The starting design was an 85-residue helical minibinder set against an arrestin-like N-terminal domain-containing protein from an Acidobacteriota bacterium.

Target sequence: MGAEDFLRVETNDGSTSFRPGDLVEGTVRWQGAEPPEGVELRLFWYTEGRGDQDLEVVETIPFANPGAHDRRSFRLRLPEGPYSFSGKLITLAWALEAVAQPGDRAGNLPLVVSPTGRELLLPAAP

Starting binder sequence: MKEIIKIMDKLLNELLEKAEKGEKMSKKDEVNLLFVLEVAKNNPSEEVIEKLEELFKYADEVFSPSYVRIFEEQLPIIKEKYKNQ

Backbone model:
């Protein structure tokens, strides 16, 4: 069995739920036939539902001189908002995403960022 | 639910403060408006409605049109739910 191409984002302790202002530490790992020309990690939030479709990249971490097979550590501080929530009007979600260029190899890690450390579930009705 | 109401109260006060200073709302602020409207609709109170009415006076100035439209739509619903408690 040969190794498969991949690109993965993981946190050091496997945590994916955080509070605003928390420090997130982890690794980006990748494998492929050739060194990518670039690899970067993006922290972003996005919305679905009413209003404008919004996506905001809050931070980008480039990884210099990527090899075909690599593991790089990262540290980033989560901002004070917006919060992860699920409602009928709109939902807001956070994620880390690593991308390799050229091509479409990517790895996505959903996060929760909120004052409670949990996604805020807005009630529909009693 | 008590925590969500406290978060809503904090966000509503922040939106109102920013609006009173005449500052344009960020995308975060506009999302926070929708959070506030939904929590207020499910937990209406006189105090929250009064703050929403005050915030609405600035809405055309500080929010983008799509969010003003949602605000215009939701505020009467919130007020009606309060009256029917």
């Amino acid at each position: 069995m040969g190794a498969e191409d991949f690109l993965r984002v993981e946190t050091n302790d496997g945590s994916t739920s955080f509070r605003p202002g928390d420090l997130v530490e982890g690794t980006v790992r990748w494998q492929g036939a050739e060194p990518p020309e670039g690899v970067e990690l993006r922290l972003f939030w996005y919305t679905e539902g009413r209003g404008d479709q919004d996506l905001e990249v809050v931070e980008t971490i480039p990884f210099a001189n990527p090899g075909a097979h690599d593991r790089r550590s990262f540290r980033l501080r989560l901002p004070e908002g917006p919060y992860s929530f699920s409602g009928k009007l709109i939902t807001l979600a956070w994620a880390l995403e690593a991308v390799a260029q050229p091509g479409d190899r990517a790895g996505n890690l959903p996060l929760v960022v909120s004052p409670t450390g949990r996604e805020l579930l807005l009630p529909a009705a009693p | 639910m008590k925590e969500i109401i406290k978060i809503m109260d904090k966000l509503l006060n922040e939106l109102l403060e920013k609006a009173e200073k005449g500052e344009k709302m960020s995308k975060k602020d506009e999302v926070n408006l929708l959070f506030v409207l939904e929590v207020a609709k499910n937990n209406p109170s006189e105090e929250v409605i009064e703050k929403l009415e005050e915030l609405f006076k600035y809405a055309d100035e500080v929010f983008s049109p799509s969010y003003v439209r949602i605000f215009e739509e939701q505020l009467p619903i919130i007020k009606e739910k309060y009256k029917n408690q």

All structures and binding outcomes here were computed predictions, not measurements.

The binder's helix 2 ran through the middle of the interface, laying V31, L34, F35 and V39 across a hydrophobic surface that included the target's W45, F85, I90 and L122. On the same helix, E38 hydrogen-bonded to the target backbone at K88 and L89. Helix 1 leaned on the target's Y83 and the loop around L120, while helix 4 met a polar target loop running from R50 to D54.

Each variant was compared with the best design so far, called the parent, and its swaps were kept only if it did better.

## Variant 1: K28F/I70W

K28F/I70W sent predicted binding sharply downward. Binder F28 touched the target's G81 and P82 as the lysine had, while W70 reached beyond target R50 to L89 and I90. Elsewhere, helix 2 lost contacts with target D54, F85 and K88. The added bulk may have unseated it, though neither swap was tested alone.

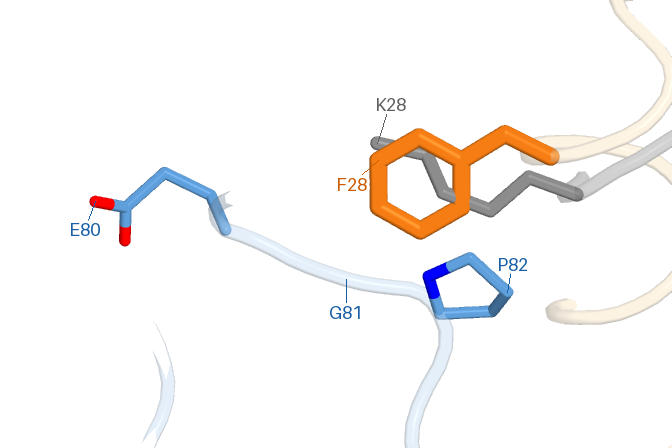
K28F beside target E80, G81 and P82, with the old side chain gray, the new one orange and target residues blue. Here and below, any dashes link polar atoms that lie close in one sampled model; only those that persist from model to model count as bonds in the text.

## Variant 2: E38D

With E38D, the modelled complex stayed about as strong as before. The shorter acid kept its hydrogen bonds to the target backbone at K88 and L89, and traded packing against L122 for L89. Either acid seemed able to hold this loop.

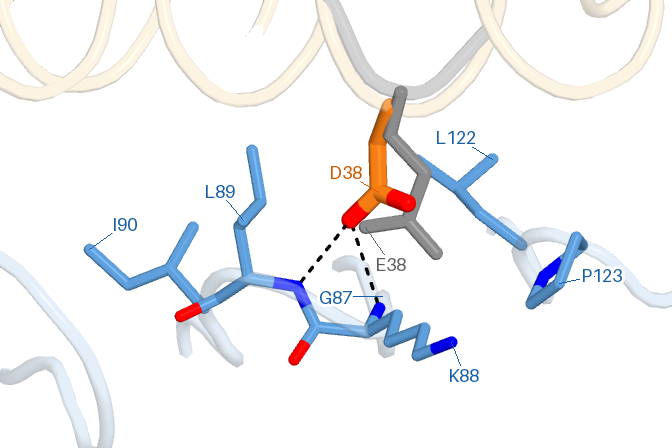
E38D next to target G87, K88, L89 and L122.

## Variant 3: K28F/Q74E

Swapped into the parent, K28F/Q74E badly impaired predicted binding. Binder position 28 still lay against target G81 and P82, and position 74 against target L89, so the contacts did not explain the drop. K28F had now appeared in two large losses, which made it a suspect without proving the case.

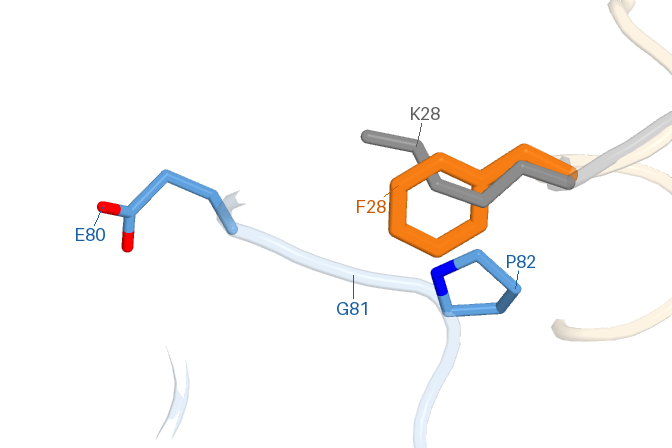
K28F near target E80, G81 and P82.

## Variant 4: I7L/K10R/K27Q/V31A

The binding prediction for I7L/K10R/K27Q/V31A was a large loss. Binder Q27 gave up the lysine's salt bridges to target D52 and D54, L7 lost target L120, and A31 traded target F85 and L92 for P82. Binder R10 preserved the hydrogen bond to target Y83. With so much changing, no single swap could take the blame.

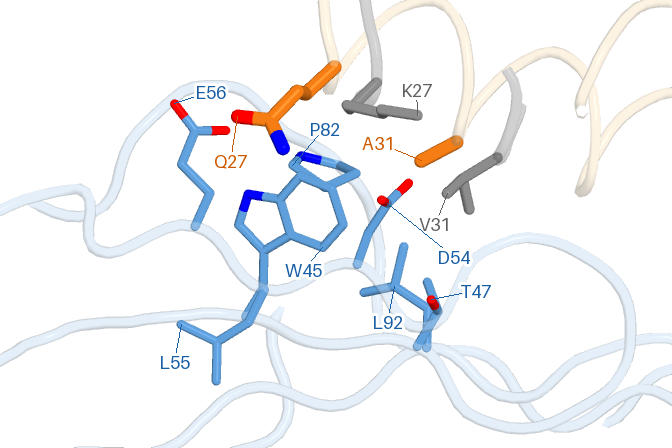
V31A and K27Q among target W45, D54, E56, P82 and L92.

## Variant 5: K27A/E38K/Y67F/E73Q

For K27A/E38K/Y67F/E73Q, computed binding fell steeply, and the binder could not be placed reliably. In the parent, these side chains had made salt bridges or hydrogen bonds with target R50, D52, D54 and the backbone of K88 and L89. Lysine cannot accept hydrogen bonds as glutamate does, so E38K was one plausible cause among several.

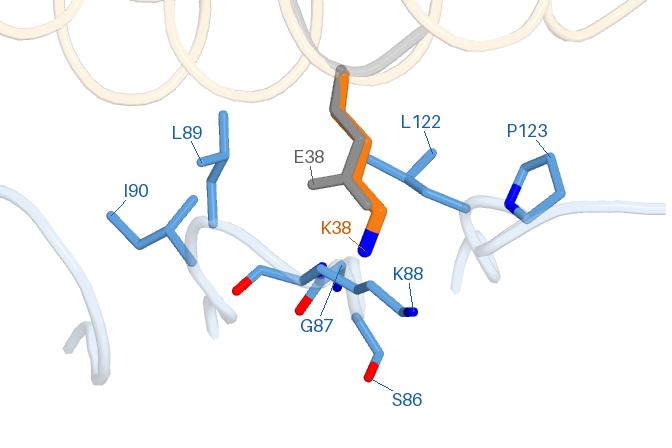
E38K near target G87, K88 and L89, with the variant overlaid on the parent's pose.

## Variant 6: L34A/E38D

Owing to L34A/E38D, the modelled complex strengthened, and this variant became the parent. Binder A34 kept touching target I90 but let go of R50, while D38 retained the backbone hydrogen bonds. Since E38D alone had changed little, the gain pointed to L34A or to the pairing. Shorter side chains may have let helix 2 settle more comfortably.

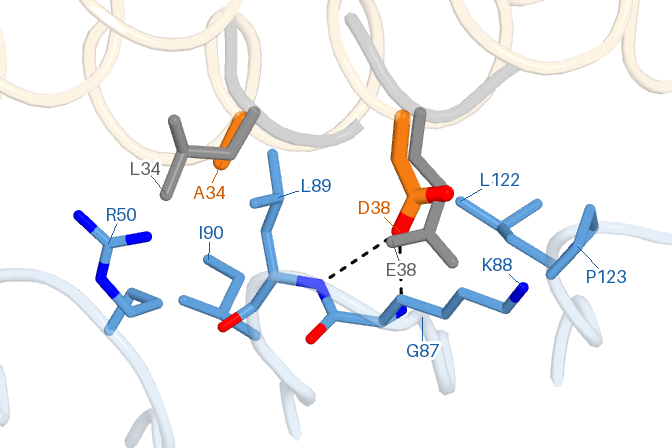
L34A and E38D facing target R50, K88, L89 and I90.

## Variant 7: V31Y/A34Y/F35L/N42Y

Introducing V31Y/A34Y/F35L/N42Y impaired predicted binding. Each tyrosine found new partners, with binder Y31 even hydrogen-bonding to target D54. However, L35 lost the phenylalanine's reach to target L120 and L122, and binder S66 lost its hydrogen bond to target D52. The new contacts apparently did not make up for what was disturbed.

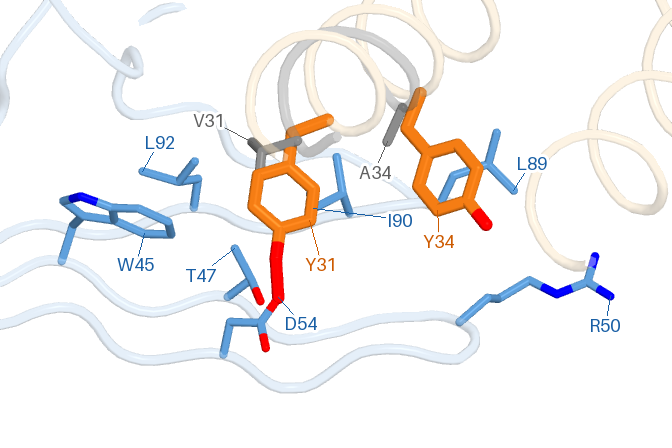
V31Y and A34Y with target W45, T47, D54, L89 and I90.

## Variant 8: V31A

The computed call for V31A was a gain in binding, and the swap was carried forward. Valine had pressed against target W45, F85, I90 and L92, whereas alanine only grazed that patch. Lighter contact did not obviously explain a gain, though the helix may have had little room here. The result suggested that variant 4 had suffered from its other swaps or its different parent.

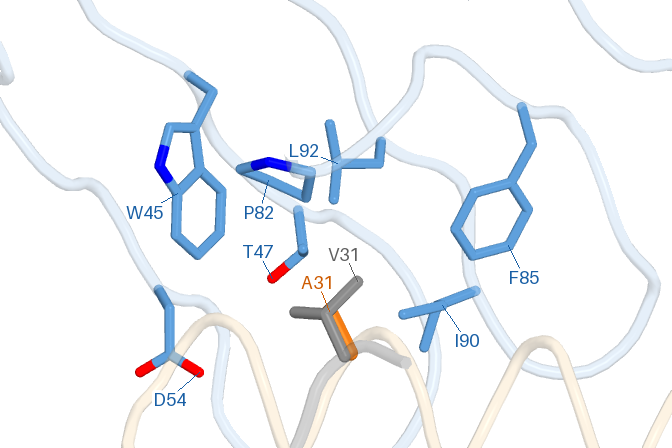
V31A opposite target W45, F85, I90 and L92.

## Variant 9: E30D/F35E/N42R/E73R

E30D/F35E/N42R/E73R drove predicted binding far down and left no trustworthy bound structure. Judging from the parent, F35E would have put a charge among the target's hydrophobic F85, L120 and L122, and E73R would have turned a salt bridge with target R50 into repulsion. Either could have been costly.

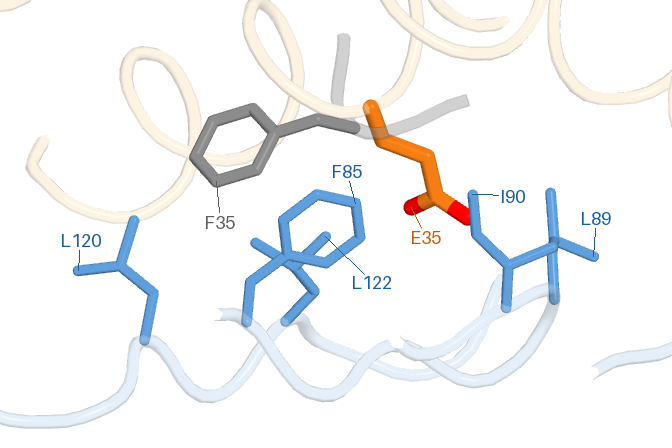
F35E with target F85, L120 and L122.

## Variant 10: E61S

After E61S, the complex was predicted to hold about as well as before, and the parent stayed. Neither glutamate nor serine made lasting contact with the target from this spot on helix 3, which probably explained the indifference.

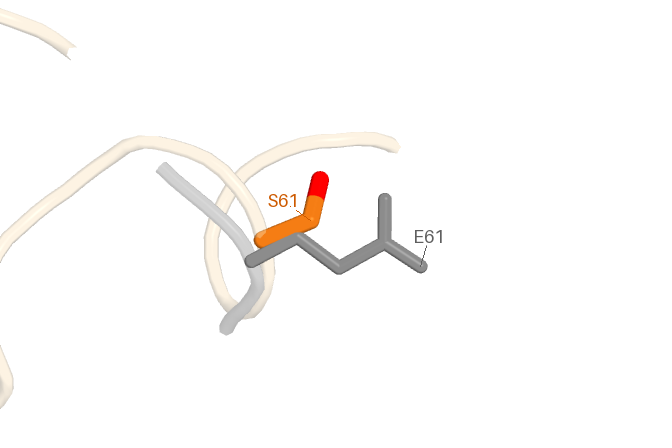
E61S, with no target residue near enough to draw.

## Variant 11: I70A

Placed in the parent, I70A reduced predicted binding. The isoleucine on helix 4 had spanned target R50 and L89, but alanine reached only R50. Binder L37 and D38 picked up contact with target L89 without rescuing the result. Unlike position 31, this site seemed to need some hydrophobic bulk.

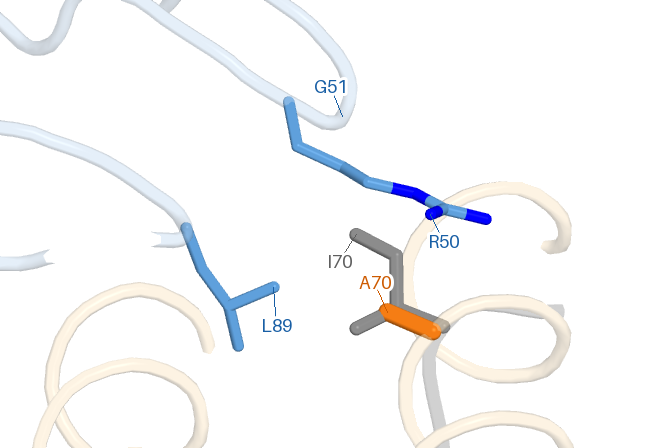
I70A beside target R50, G51 and L89.

## Variant 12: D38G/N43Q

The prediction for D38G/N43Q was a heavy loss of binding. Glycine removed the hydrogen bonds to the target backbone at K88 and L89, leaving only a brush with L122. Binder position 43 had no stable contact before or after. D38G was therefore the likelier cause, particularly as glycine also tends to loosen helices.

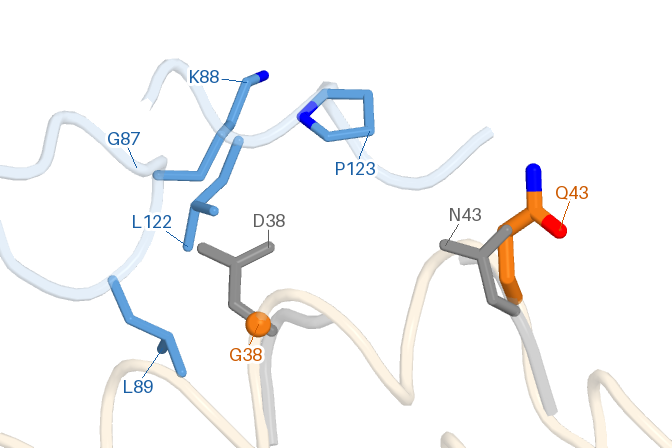
D38G and N43Q with target K88, L89, L122 and P123.

## Variant 13: M1Q/V39T/N43L/E73Q

With M1Q/V39T/N43L/E73Q, expected binding moved strongly downward. Binder Q1 lost target P123, the more polar T39 only skimmed target L122, and L43 stayed off the interface. Binder Q73 reduced the salt bridge with target R50 to a hydrogen bond. Several weakened contacts may have added up.

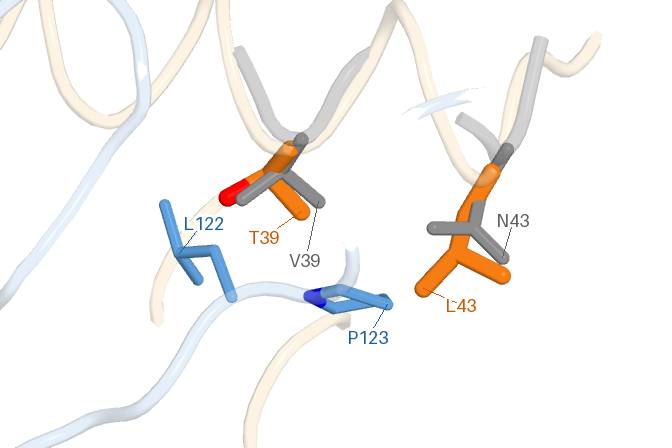
V39T and N43L with target L122 and P123.

## Variant 14: K81R

K81R left the modelled strength of the complex roughly unchanged and was not kept. The binder's lysine had made only glancing contact with target A125, and arginine found no regular partner. Little seemed to be at stake at this edge.

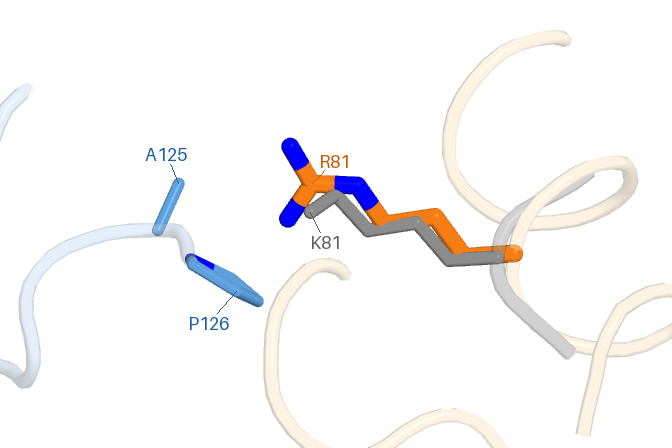
K81R near target A125 and P126.

## Variant 15: A31K/N42Y/S66A/Y67F

Swapping in A31K/N42Y/S66A/Y67F severely impaired computed binding. Binder K31 gained a salt bridge to target D54, but A66 and F67, both stripped of their hydroxyls, came away from the target loop at G51 and D52. Binder Y42 also lost the hydrogen bond to the backbone of target P123. Those losses, perhaps with crowding at position 31, seemed to outweigh the new charge pair.

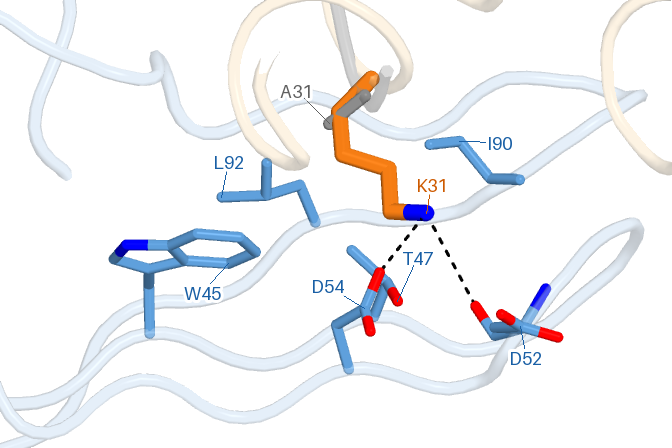
A31K among target W45, T47, D54, I90 and L92.

## Variant 16: K27A/K81D

The call for K27A/K81D was essentially no change in predicted binding, so the parent stood. Binder A27 still rested on target W45 and D54, though it lost a hydrogen bond to the L55 backbone, and binder D81 made no consistent contact. In this parent, the lysine at position 27 appeared dispensable.

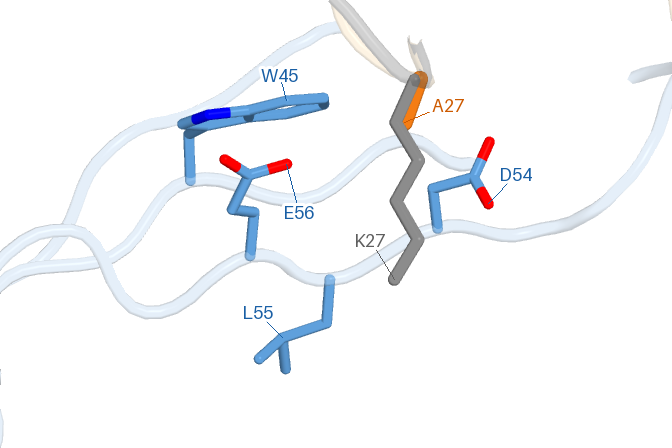
K27A beside target W45, D54 and L55.

## Variant 17: E3I/K28E/E30N/V62L

E3I/K28E/E30N/V62L moved predicted binding upward, and all four swaps entered the parent. Binder I3 sat more firmly on target T116, and E30N removed a negative charge close to target D54. Binder E28 kept the contacts with target G81 and P82, while L62 stayed clear of the target. Binder S66 and Y67 also gained contacts with target D52. Relieved repulsion and better packing were both plausible reasons, but no swap was isolated.

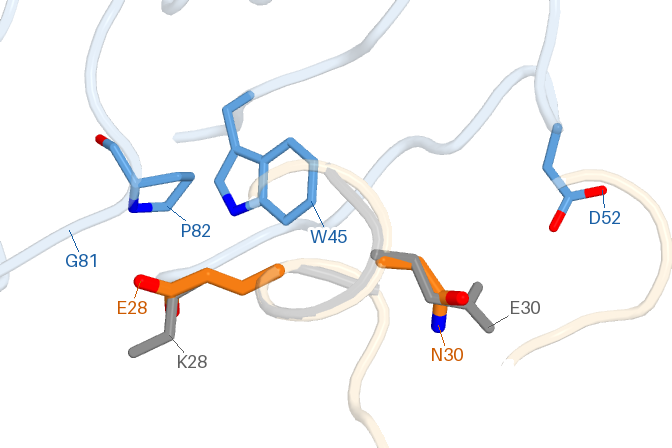
K28E and E30N with target W45, D52, G81 and P82.

## Variant 18: S66R

With S66R, the complex held at about the same predicted strength, and the swap was left behind. Serine had hydrogen-bonded to target D52. Arginine added hydrogen bonds to target T47 and the R50 backbone, plus a salt bridge to D54. Binder S64, however, lost its bond to target D52, and such losses may have offset the gains.

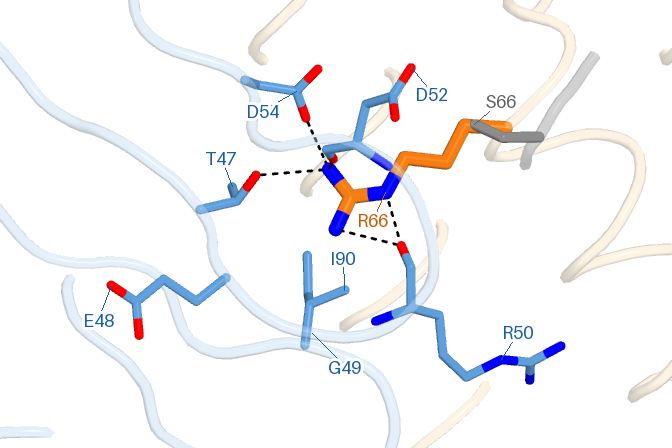
S66R among target T47, R50, D52 and D54.

## Variant 19: K10L/V39I/S64M/E73Q

Built into the parent, K10L/V39I/S64M/E73Q greatly weakened predicted binding. Binder L10 lost a faint contact with target Y83, while I39 stayed against target L122. Binder M64 lost the hydrogen bond to target D52, Q73 again gave up the salt bridge to target R50, and Y67 lost its bond to target D54. A looser hold on that polar loop was the likeliest explanation.

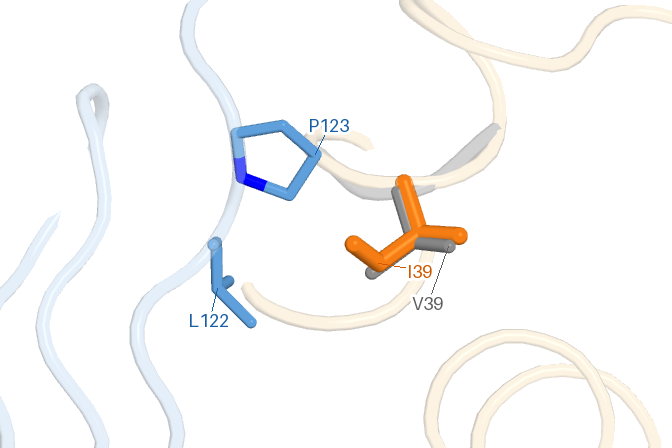
V39I next to target L122 and P123.

## What the target wanted

The best design carried E3I/K28E/E30N/V31A/L34A/E38D/V62L, collected from variants 6, 8 and 17. Its predicted binding was far better than that of the starting design, and its interface was modelled with confidence.

Final binder sequence: MKIIIKIMDKLLNELLEKAEKGEKMSKEDNANLAFVLDVAKNNPSEEVIEKLEELFKYADELFSPSYVRIFEEQLPIIKEKYKNQ

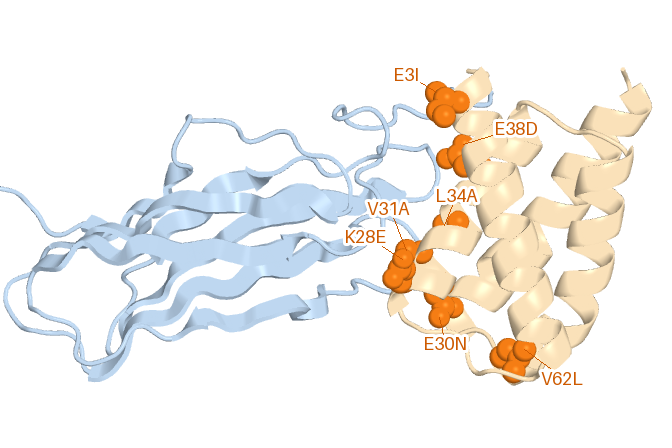
The final complex, with the target pale blue, the binder pale orange and side chains that differ from the start as orange spheres.

The predictions favored a helix 2 that was small in some places and bulky in others. Alanine suited binder positions 31 and 34, near target I90, while F35 and V39, joined by I4 and I7 on helix 1, covered the target's Y83, F85, L120 and L122. Position 38 did well as an acid, accepting hydrogen bonds from the target backbone at K88 and L89, and binder N42 bonded to the backbone of target P123.

Along the target's loop from R50 to D54, the favored design kept hydroxyls at binder S64, S66 and Y67, although arginine was tolerated at 66. Binder I70 bridged target R50 and L89 and did better than alanine. Binder E73 paired with target R50, and every variant that replaced it fared much worse, though always alongside other swaps.

On the weaker evidence of grouped swaps, the predictions argued against large residues at binder positions 31 and 34, phenylalanine at 28, a smaller or charged residue at 35, glycine or lysine at 38, and possibly an acid at 30, close to target D54. Overall, they favored a slim central helix with its hydrophobic cover and polar anchors intact over larger side chains that simply touched more of the target.